The target is a protein-tyrosine-phosphatase from Actinomycetes, possibly a single domain of it.

Target sequence: MTYRVALVCLGNICRSPMAHVVLERRLAEAGLDDRVEVASSGTGDWHVGHPMDPRAAATLSAAGYDPTRHRARTFSTDWYAENDLLLTMDASNYADVVDQAPTVEQARQVRMFREFDPAAGDDHDVPDPYYGGDDGFAEVLAMIERTTEELVARLPDLMDR

Starting antibody Fv, with heavy (H:) and light (L:) chains each numbered sequentially: VH: EVQLVESGGGLVQPGGSLRLSCAASGFTILLLSMHWVRQAPGKGLEWVASIHPATDRTYYADSVKGRFTISADTSKNTAYLQMNSLRAEDTAVYYCARKDKDTPSKAFAYWGQGTLVTVSS VL: DIQMTQSPSSLSASVGDRVTITCRASQSIYDKLAWYQQKPGKAPKLLIYSATSLQSGVPSRFSGSRSGTDFTLTISSLQPEDFATYYCQQYFSSPKTTFGQGTKVEIK

Here is the predicted structure of the unmutated complex.
């Protein structure tokens, strides 16, 4: 039985595809890649079909990841049934996704990605780096790497229900 | 018909506490985020807090974080705002609000009539 | 935080006038902007969402437009019931949303 994790941000060209690529690598390293599948999408539709933002891709490539397979997708209500866990990148993404859930069980599948970040305090946002300088992408990657390390450690317990 | 009715406003001294209620009818609050927005006399609108009742996820404006607590009782179809350590700048009409479920917009399509909180010695 | 700078703060107009109100965001918010009307002693009423979309039940004399981070509410022919205060709101960072300071439209 395959456990399915969805990562959701606004445009699906920066934050959620970076998290997608990093999480897949961490799962393979942990020996979980045959039991866990990852998908990502955006709450907006402006970038559907586009590759990862070039700055996000460059940041990932410099860190040894392969960003080249990503193509942006839009979140839809089918995703609640298709996934076991939906992880949103910021409070705005959370609000967009949770308010569309048709059942209590599906609303509870929607969580903040950085709930798994041991360095997060009360702020569970991954900042949107799209309008910032180059340092913003490096900061986002650091948050993602730290968060996915903890998420992968916790996945066996989450999969037990 | 969707209705939101706020209550619990009044006069309170600085440092005091007050609990506001937002009674909802015509829909269940269980699966939809509820918001508090305030308006100081003669001033504009300021978002204060939100809750999603089914998940208990809450968010607060920096100006109230640590002092205010939003909650919901789905059995009474009511959201609450517990306001502690009140300051003169918290004087405002407090509205509850929600989005239109049928549009992709997060704009507030439904508002209550508001309840006045006055913080004065 | 995303600041919404609204102008003018007030204006005087006559019935039948074309009225425009502007709102500038401190950063890109895409089309995540709403316009509200508020009359004294009443809650705000949603007029426009997604920068240009008319809320159900709102008269067609109201319209919204966007150019980059500049947003405009237009009332094509002012009616007696349109004398009110108008607010813009960005909901791009919702739930942490911000409003403009308001524009009071008064009878001339």
């Amino acid at each position: 039985m395959t456990y399915r994790v969805a990562l959701v941000c606004l445009g699906n060209i920066c934050r959620s595809p970076m998290a997608h690529v990093v999480l897949e690598r961490r799962l393979a390293e942990a020996g979980l890649d045959d039991r866990v599948e990852v998908a990502s999408s955006g709450t907006g539709d402006w970038h559907v079909g586009h590759p990862m933002d070039p700055r996000a891709a460059a940041t990932l490539s410099a860190a040894g990841y392969d960003p080249t397979r990503h193509r942006a997708r839009t979140f839809s209500t089918d995703w609640y049934a298709e996934n076991d866990l939906l992880l949103t990148m910021d409070a705005s993404n959370y609000a967009d996704v949770v308010d569309q859930a048709p059942t209590v069980e599906q609303a509870r599948q929607v969580r903040m990605f950085r709930e798994f970040d041991p360095a997060a305090g009360d702020d569970h946002d991954v900042p949107d780096p799209y309008y910032g300088g180059d340092d913003g992408f490096a900061e986002v990657l650091a948050m993602i790497e730290r968060t996915t390390e903890e998420l992968v450690a916790r996945l066996p317990d989450l999969m037990d229900r | 018909e969707v209705q939101l009715v706020e209550s619990g406003g009044g006069l309170v001294q600085p440092g005091g506490s007050l609990r506001l209620s937002c009674a909802a009818s015509g829909f269940t609050i269980l699966l939809l985020s509820m918001h508090w927005v305030r308006q100081a006399p003669g001033k504009g609108l300021e978002w204060v807090a939100s809750i999603h009742p089914a998940t208990d996820r809450t968010y607060y404006a920096d100006s109230v974080k640590g002092r205010f607590t939003i909650s919901a009782d789905t059995s009474k179809n009511t959201a609450y705002l517990q306001m502690n350590s009140l300051r003169a700048e918290d004087t405002a009409v407090y509205y509850c609000a929600r989005k239109d479920k049928d549009t992709p917009s997060k704009a507030f399509a439904y508002w209550g009539q508001g309840t006045l909180v006055t913080v004065s010695s | 935080d995303i600041q919404m700078t609204q102008s003018p703060s007030s204006l005087s107009a006559s019935v039948g006038d074309r009225v425009t109100i502007t709102c500038r965001a401190s950063q890109s918010i895409y089309d995540k902007l709403a316009w509200y009307q508020q009359k004294p002693g009443k809650a705000p009423k949603l007029l426009i969402y997604s920068a240009t979309s008319l809320q159900s039940g709102v008269p067609s004399r109201f319209s919204g437009s966007r150019s980059g981070t500049d947003f405009t509410l237009t009332i094509s022919s002012l009616q007696p019931e349109d004398f009110a205060t108008y607010y813009c709101q960005q909901y791009f960072s919702s739930p942490k949303t911000t409003f403009g300071q308001g524009t009071k439209v008064e009878i001339k």

All structures and effects described here are computed predictions, not experimental measurements.

The first mutant changes H:alanine 54 to glutamate and H:threonine 55 to glutamate, and computed binding goes down sharply. In the starting CDR-H2, H:Ala54 rests on the target's Val104 and hydrogen-bonds through its backbone to Arg108 (unprefixed residues are always the target's). H:Thr55 hydrogen-bonds to Tyr94 and lies against Ala107 and Arg108. The mutant cannot be placed reliably, but two long, charged side chains probably fit poorly on this partly hydrophobic surface, even with an arginine nearby. The starting sequence remains the working design.

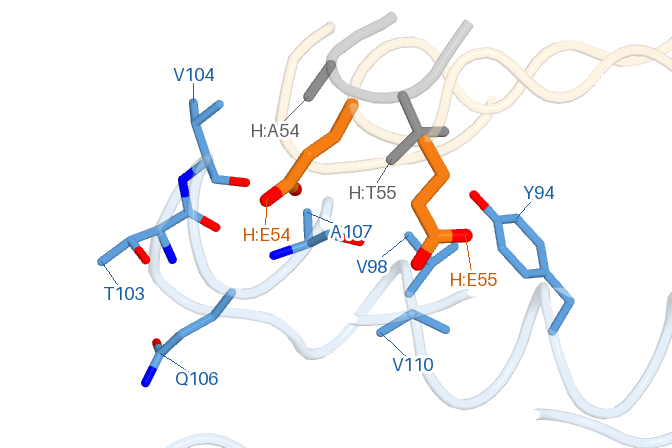
H:Ala54 and H:Thr55 to glutamate, laid onto the earlier pose near Tyr94, Val104 and Ala107, with old side chains gray, new ones orange and target residues blue. Each close-up shows one of several predicted models, with close polar atoms joined by dashes; only those that persist from model to model count as bonds in the text.

Changing L:tyrosine 30 to tryptophan also scores far below the working design. This CDR-L1 tyrosine packs against Trp46. A larger ring might offer more surface, yet no trustworthy pose emerges, so crowding is only a guess. The tyrosine stays.

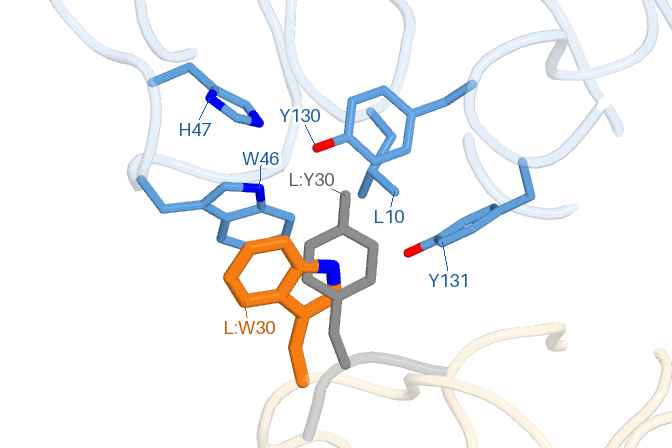
L:Tyr30 to tryptophan, with Leu10, Trp46 and Tyr131.

The next mutant combines L:lysine 32 to tyrosine with L:phenylalanine 92 to leucine, and it is superior by the score. L:Lys32 packed only on Trp46, whereas the tyrosine reaches Leu10 as well. In CDR-L3, L:Leu92 keeps both the phenylalanine's contact with Leu10 and its backbone hydrogen bond to Ser92. An aromatic ring plausibly suits this hydrophobic patch better than a charged amine, although neither substitution is tested alone. Both enter the working design.

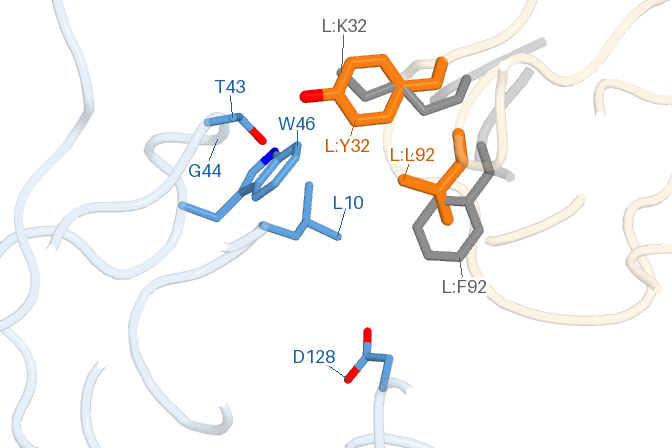
L:Lys32 to tyrosine and L:Phe92 to leucine, near Leu10 and Trp46.

Substituting H:threonine 55 to tryptophan is predicted to impair binding severely. The small threonine sits among Tyr94, Ala107 and Arg108, and an indole would both remove its hydroxyl and demand much more room. That explanation is tentative, since the mutant has no dependable pose, and the threonine is retained.

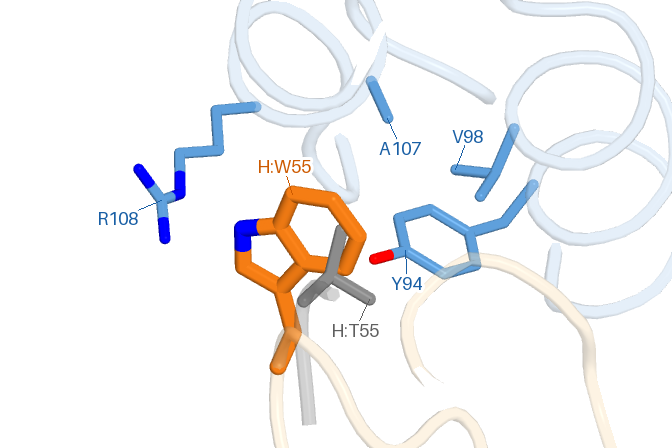
H:Thr55 to tryptophan, among Tyr94, Val98, Ala107 and Arg108.

With H:leucine 31 to phenylalanine and L:tyrosine 30 to phenylalanine, computed binding again goes down steeply. H:Leu31 in CDR-H1 lies on Thr103 and Val104, while L:Tyr30 now touches both Leu10 and Trp46. One substitution adds a rigid ring and the other removes a hydroxyl. The complex is too uncertain to show which matters, and neither is kept.

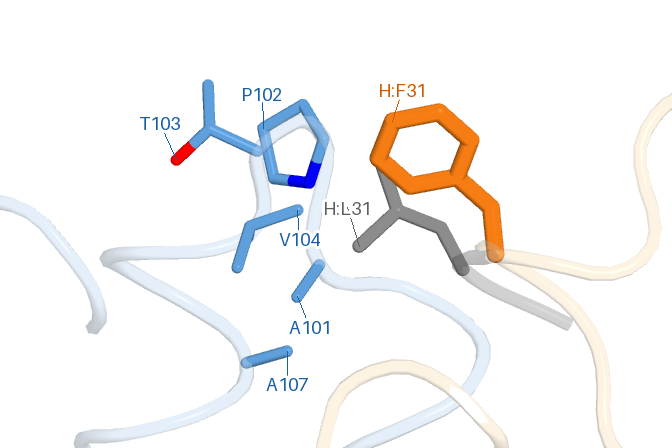
H:Leu31 to phenylalanine, beside Pro102, Thr103 and Val104.

A triple mutant, H:alanine 54 to tryptophan, H:arginine 57 to tyrosine and L:tyrosine 32 to tryptophan, is far inferior by the score. It puts large rings where H:Ala54 meets Val104 and where L:Tyr32 meets Leu10 and Trp46. It also removes H:Arg57, which packs on Tyr94 and Met112 and forms a salt bridge with Glu115. Excess bulk is a reasonable suspicion, but no reliable pose supports it. The working design is unchanged.

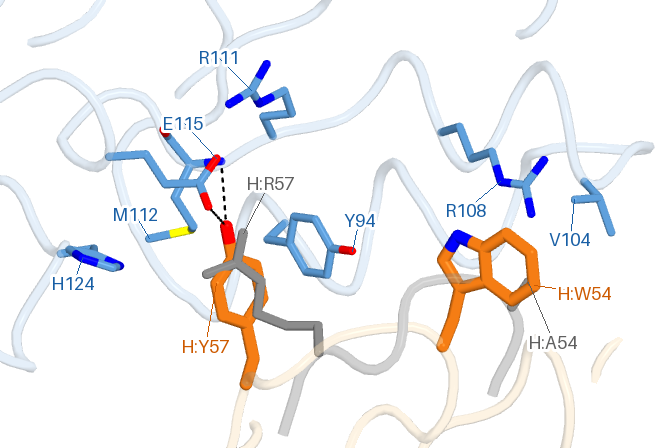
H:Ala54 to tryptophan and H:Arg57 to tyrosine, near Tyr94, Val104, Arg108 and Glu115.

On its own, H:arginine 57 to phenylalanine scores above the working design. The salt bridge to Glu115 disappears, and the ring settles against Ala91 and Tyr94. Elsewhere, H:Lys106 loses a hydrogen bond to Ser92 and L:Tyr32 slips off Leu10 in this model. Nonpolar packing is apparently worth more here than the ion pair, as often happens when charges are exposed to water. H:Phe57 is carried forward.

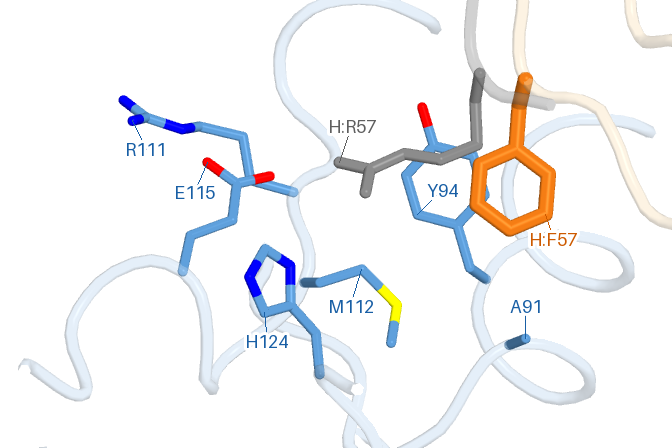
H:Arg57 to phenylalanine, with Ala91, Tyr94, Met112 and Glu115.

Together, H:leucine 30 to aspartate, H:leucine 31 to valine and H:lysine 99 to glycine are predicted to improve binding. H:Asp30 only grazes Val104, on which the leucine packed, but H:Val31 adds Asp99 and Ala101 to its contacts with Thr103 and Val104. In CDR-H3, the lysine only brushed Asp99, and the glycine makes no lasting contact.

Nearby, H:His52 gains packing on Tyr94 and Ala95 and a hydrogen bond to Asp99, while H:Thr55 leaves Ala107, H:Phe57 leaves Ala91 and L:Gln27 leaves Tyr131. Smaller side chains may let the heavy chain seat more closely around Asp99, though the credit cannot be divided. All three join the working design.

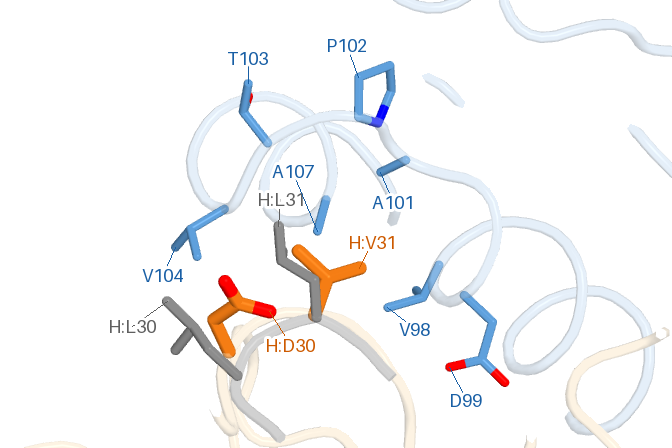
H:Leu30 to aspartate and H:Leu31 to valine, beside Asp99, Ala101, Thr103 and Val104.

The substitution H:threonine 55 to valine scores far below the working design. Valine has nearly the same shape and packs on Tyr94, Val98, Ala107 and Arg108, but it cannot hydrogen-bond to Tyr94. H:Val31 also loses Ala101, H:His52 loses Tyr94 and H:Phe57 loses Met112. Since glutamate and tryptophan also appear in much poorer mutants, this site seems to need a small side chain with a hydroxyl. Threonine stays.

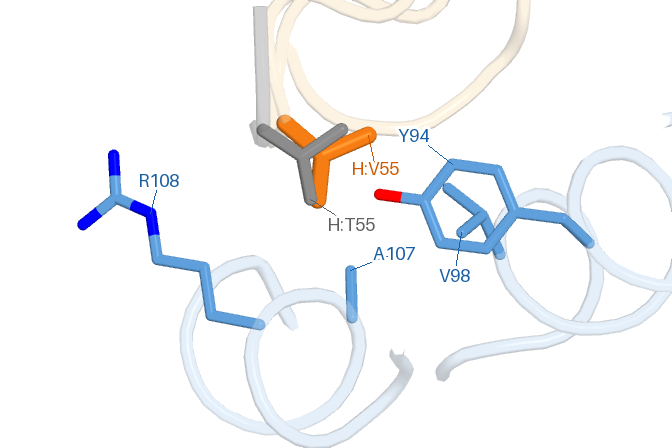
H:Thr55 to valine, among Tyr94, Val98, Ala107 and Arg108.

Pairing H:leucine 32 to isoleucine with H:tyrosine 59 to asparagine makes computed binding go down. Isoleucine still packs on Asp99, but the short asparagine gives up the tyrosine's contact with Ala91. H:Val31 comes away from Asp99, Ala101 and Thr103, and modest gains by H:Asp30, H:Thr55 and H:Phe57 apparently do not compensate. Either substitution could be responsible, and both are dropped.

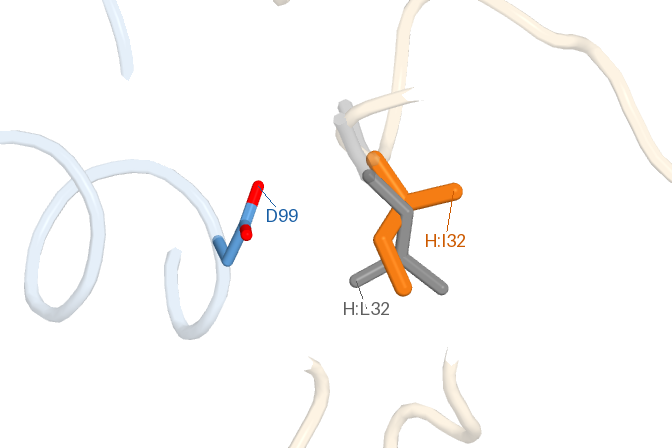
H:Leu32 to isoleucine, next to Asp99.

The mutant with L:tyrosine 32 to phenylalanine and L:serine 93 to aspartate is inferior by the score. Phenylalanine packs on Leu10 and Trp46 just as tyrosine does in the working design, and aspartate, like serine, hardly reaches Ser92. The contacts do not explain the decline, and the pair is set aside.

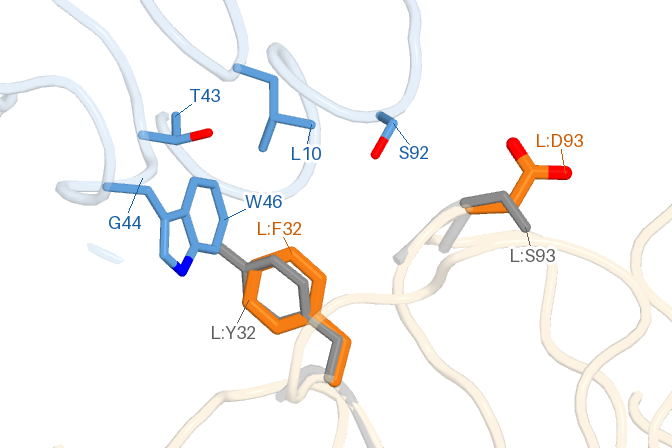
L:Tyr32 to phenylalanine and L:Ser93 to aspartate, with Leu10, Trp46 and Ser92.

Changing H:leucine 32 to glutamine is predicted to impair binding greatly. The amide trades packing on Asp99 for a hydrogen bond to that residue's backbone. H:Asp30 gains Val104 and H:Thr55 gains Ala107, but H:Val31 loses Asp99 and Ala101, and H:His52 loses Tyr94. H:Val31 also pulled away in the isoleucine mutant, which suggests that leucine's particular shape helps position its neighbor. Leucine remains.

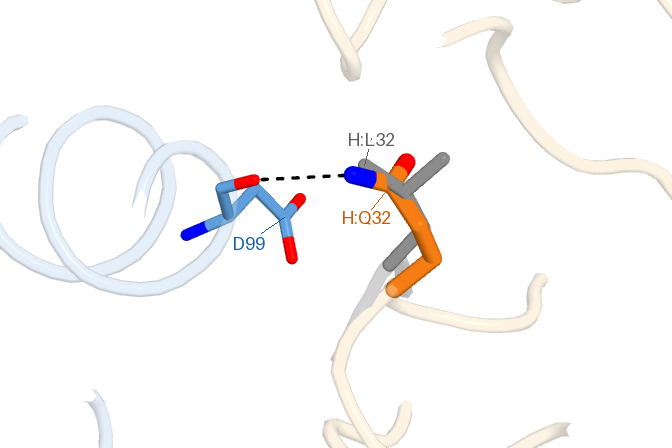
H:Leu32 to glutamine, next to Asp99.

Combining H:alanine 54 to glycine, L:tyrosine 30 to phenylalanine and L:serine 94 to isoleucine scores well below the working design. Glycine keeps the backbone bond to Arg108 but has no methyl group to rest on Val104. Phenylalanine preserves the packing on Leu10 and Trp46, while L:Ile94 loses the serine's backbone hydrogen bond to Ser92. H:Val31 and H:His52 loosen as they did with the glutamine, despite gains that include a backbone bond from L:Ser28 to Tyr131. The cost may be shared, and none of the three is adopted.

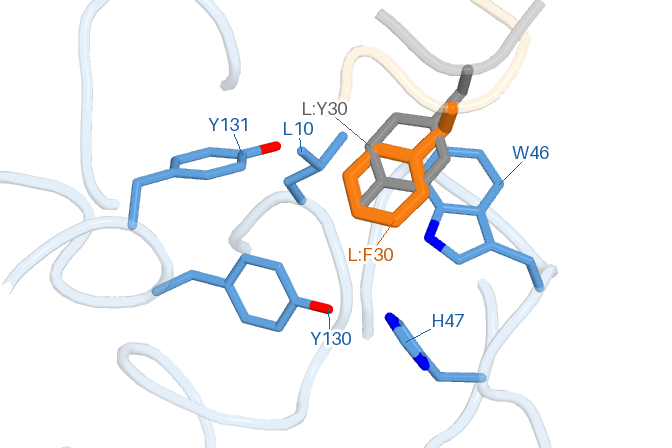
L:Tyr30 to phenylalanine, with Leu10, Trp46 and Tyr131.

With H:aspartate 30 to leucine, H:tyrosine 59 to glutamine and L:tyrosine 30 to aspartate, computed binding goes down a long way. The restored leucine packs on Val104 again, but H:Gln59 only skims Ala91, Ser92 and Ala95. L:Asp30 keeps Trp46, loses Leu10 and brings its negative charge close to Asp45, which is probably repulsive. H:Thr55 and H:Phe57 gain packing, while H:Val31 loses Asp99, Ala101 and Thr103. The working design stands.

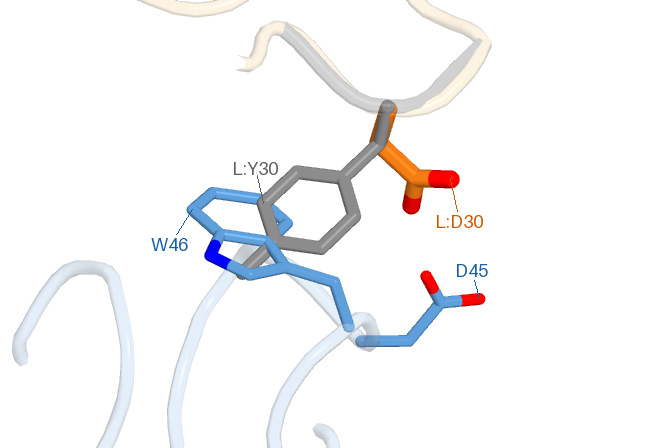
L:Tyr30 to aspartate, with the old binder laid onto the new pose beside Asp45 and Trp46.

The best design overall therefore carries H:Asp30, H:Val31, H:Phe57, H:Gly99, L:Tyr32 and L:Leu92. It scores far above the starting antibody, and its interface is modelled with confidence.

Final sequence: VH: EVQLVESGGGLVQPGGSLRLSCAASGFTIDVLSMHWVRQAPGKGLEWVASIHPATDFTYYADSVKGRFTISADTSKNTAYLQMNSLRAEDTAVYYCARGDKDTPSKAFAYWGQGTLVTVSS VL: DIQMTQSPSSLSASVGDRVTITCRASQSIYDYLAWYQQKPGKAPKLLIYSATSLQSGVPSRFSGSRSGTDFTLTISSLQPEDFATYYCQQYLSSPKTTFGQGTKVEIK

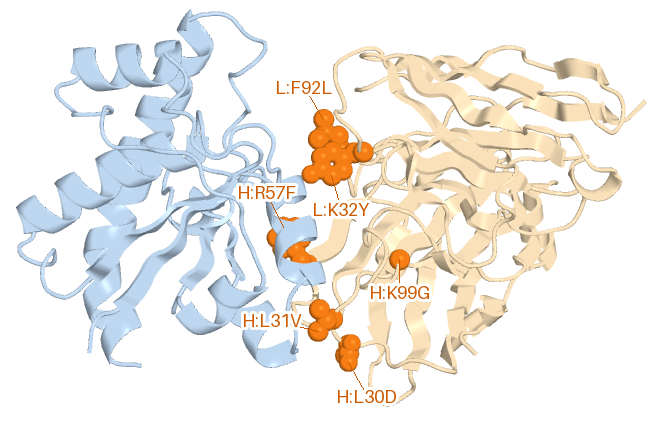
The whole final complex, with the target pale blue, the binder pale orange and side chains that differ from the start as orange spheres.

The predictions favor a heavy chain fitted closely to the target's surface from Ala91 to Arg108. Asp99 is its polar center, hydrogen-bonded by H:Ser33, H:His52, H:Lys101 and H:Ser105, with compact H:Val31 and nonpolar H:Leu32 packed alongside. CDR-H2 does best with small H:Ala54 against Val104, the hydroxyl of H:Thr55 on Tyr94, and rings at H:Phe57 and H:Tyr59 covering Tyr94, Met112 and Ala91. On the light chain, they favor L:Tyr30 and L:Tyr32 over Leu10 and Trp46, aliphatic L:Leu92 on Leu10, and backbone hydrogen bonds from L:Leu92 and L:Ser94 to Ser92.

The clearest things to avoid, each tested alone, are valine or tryptophan in place of H:Thr55, glutamine in place of H:Leu32 and tryptophan in place of L:Tyr30. Combined mutants argue more tentatively against replacing H:Ala54, shortening H:Tyr59 or putting an acid near Asp45.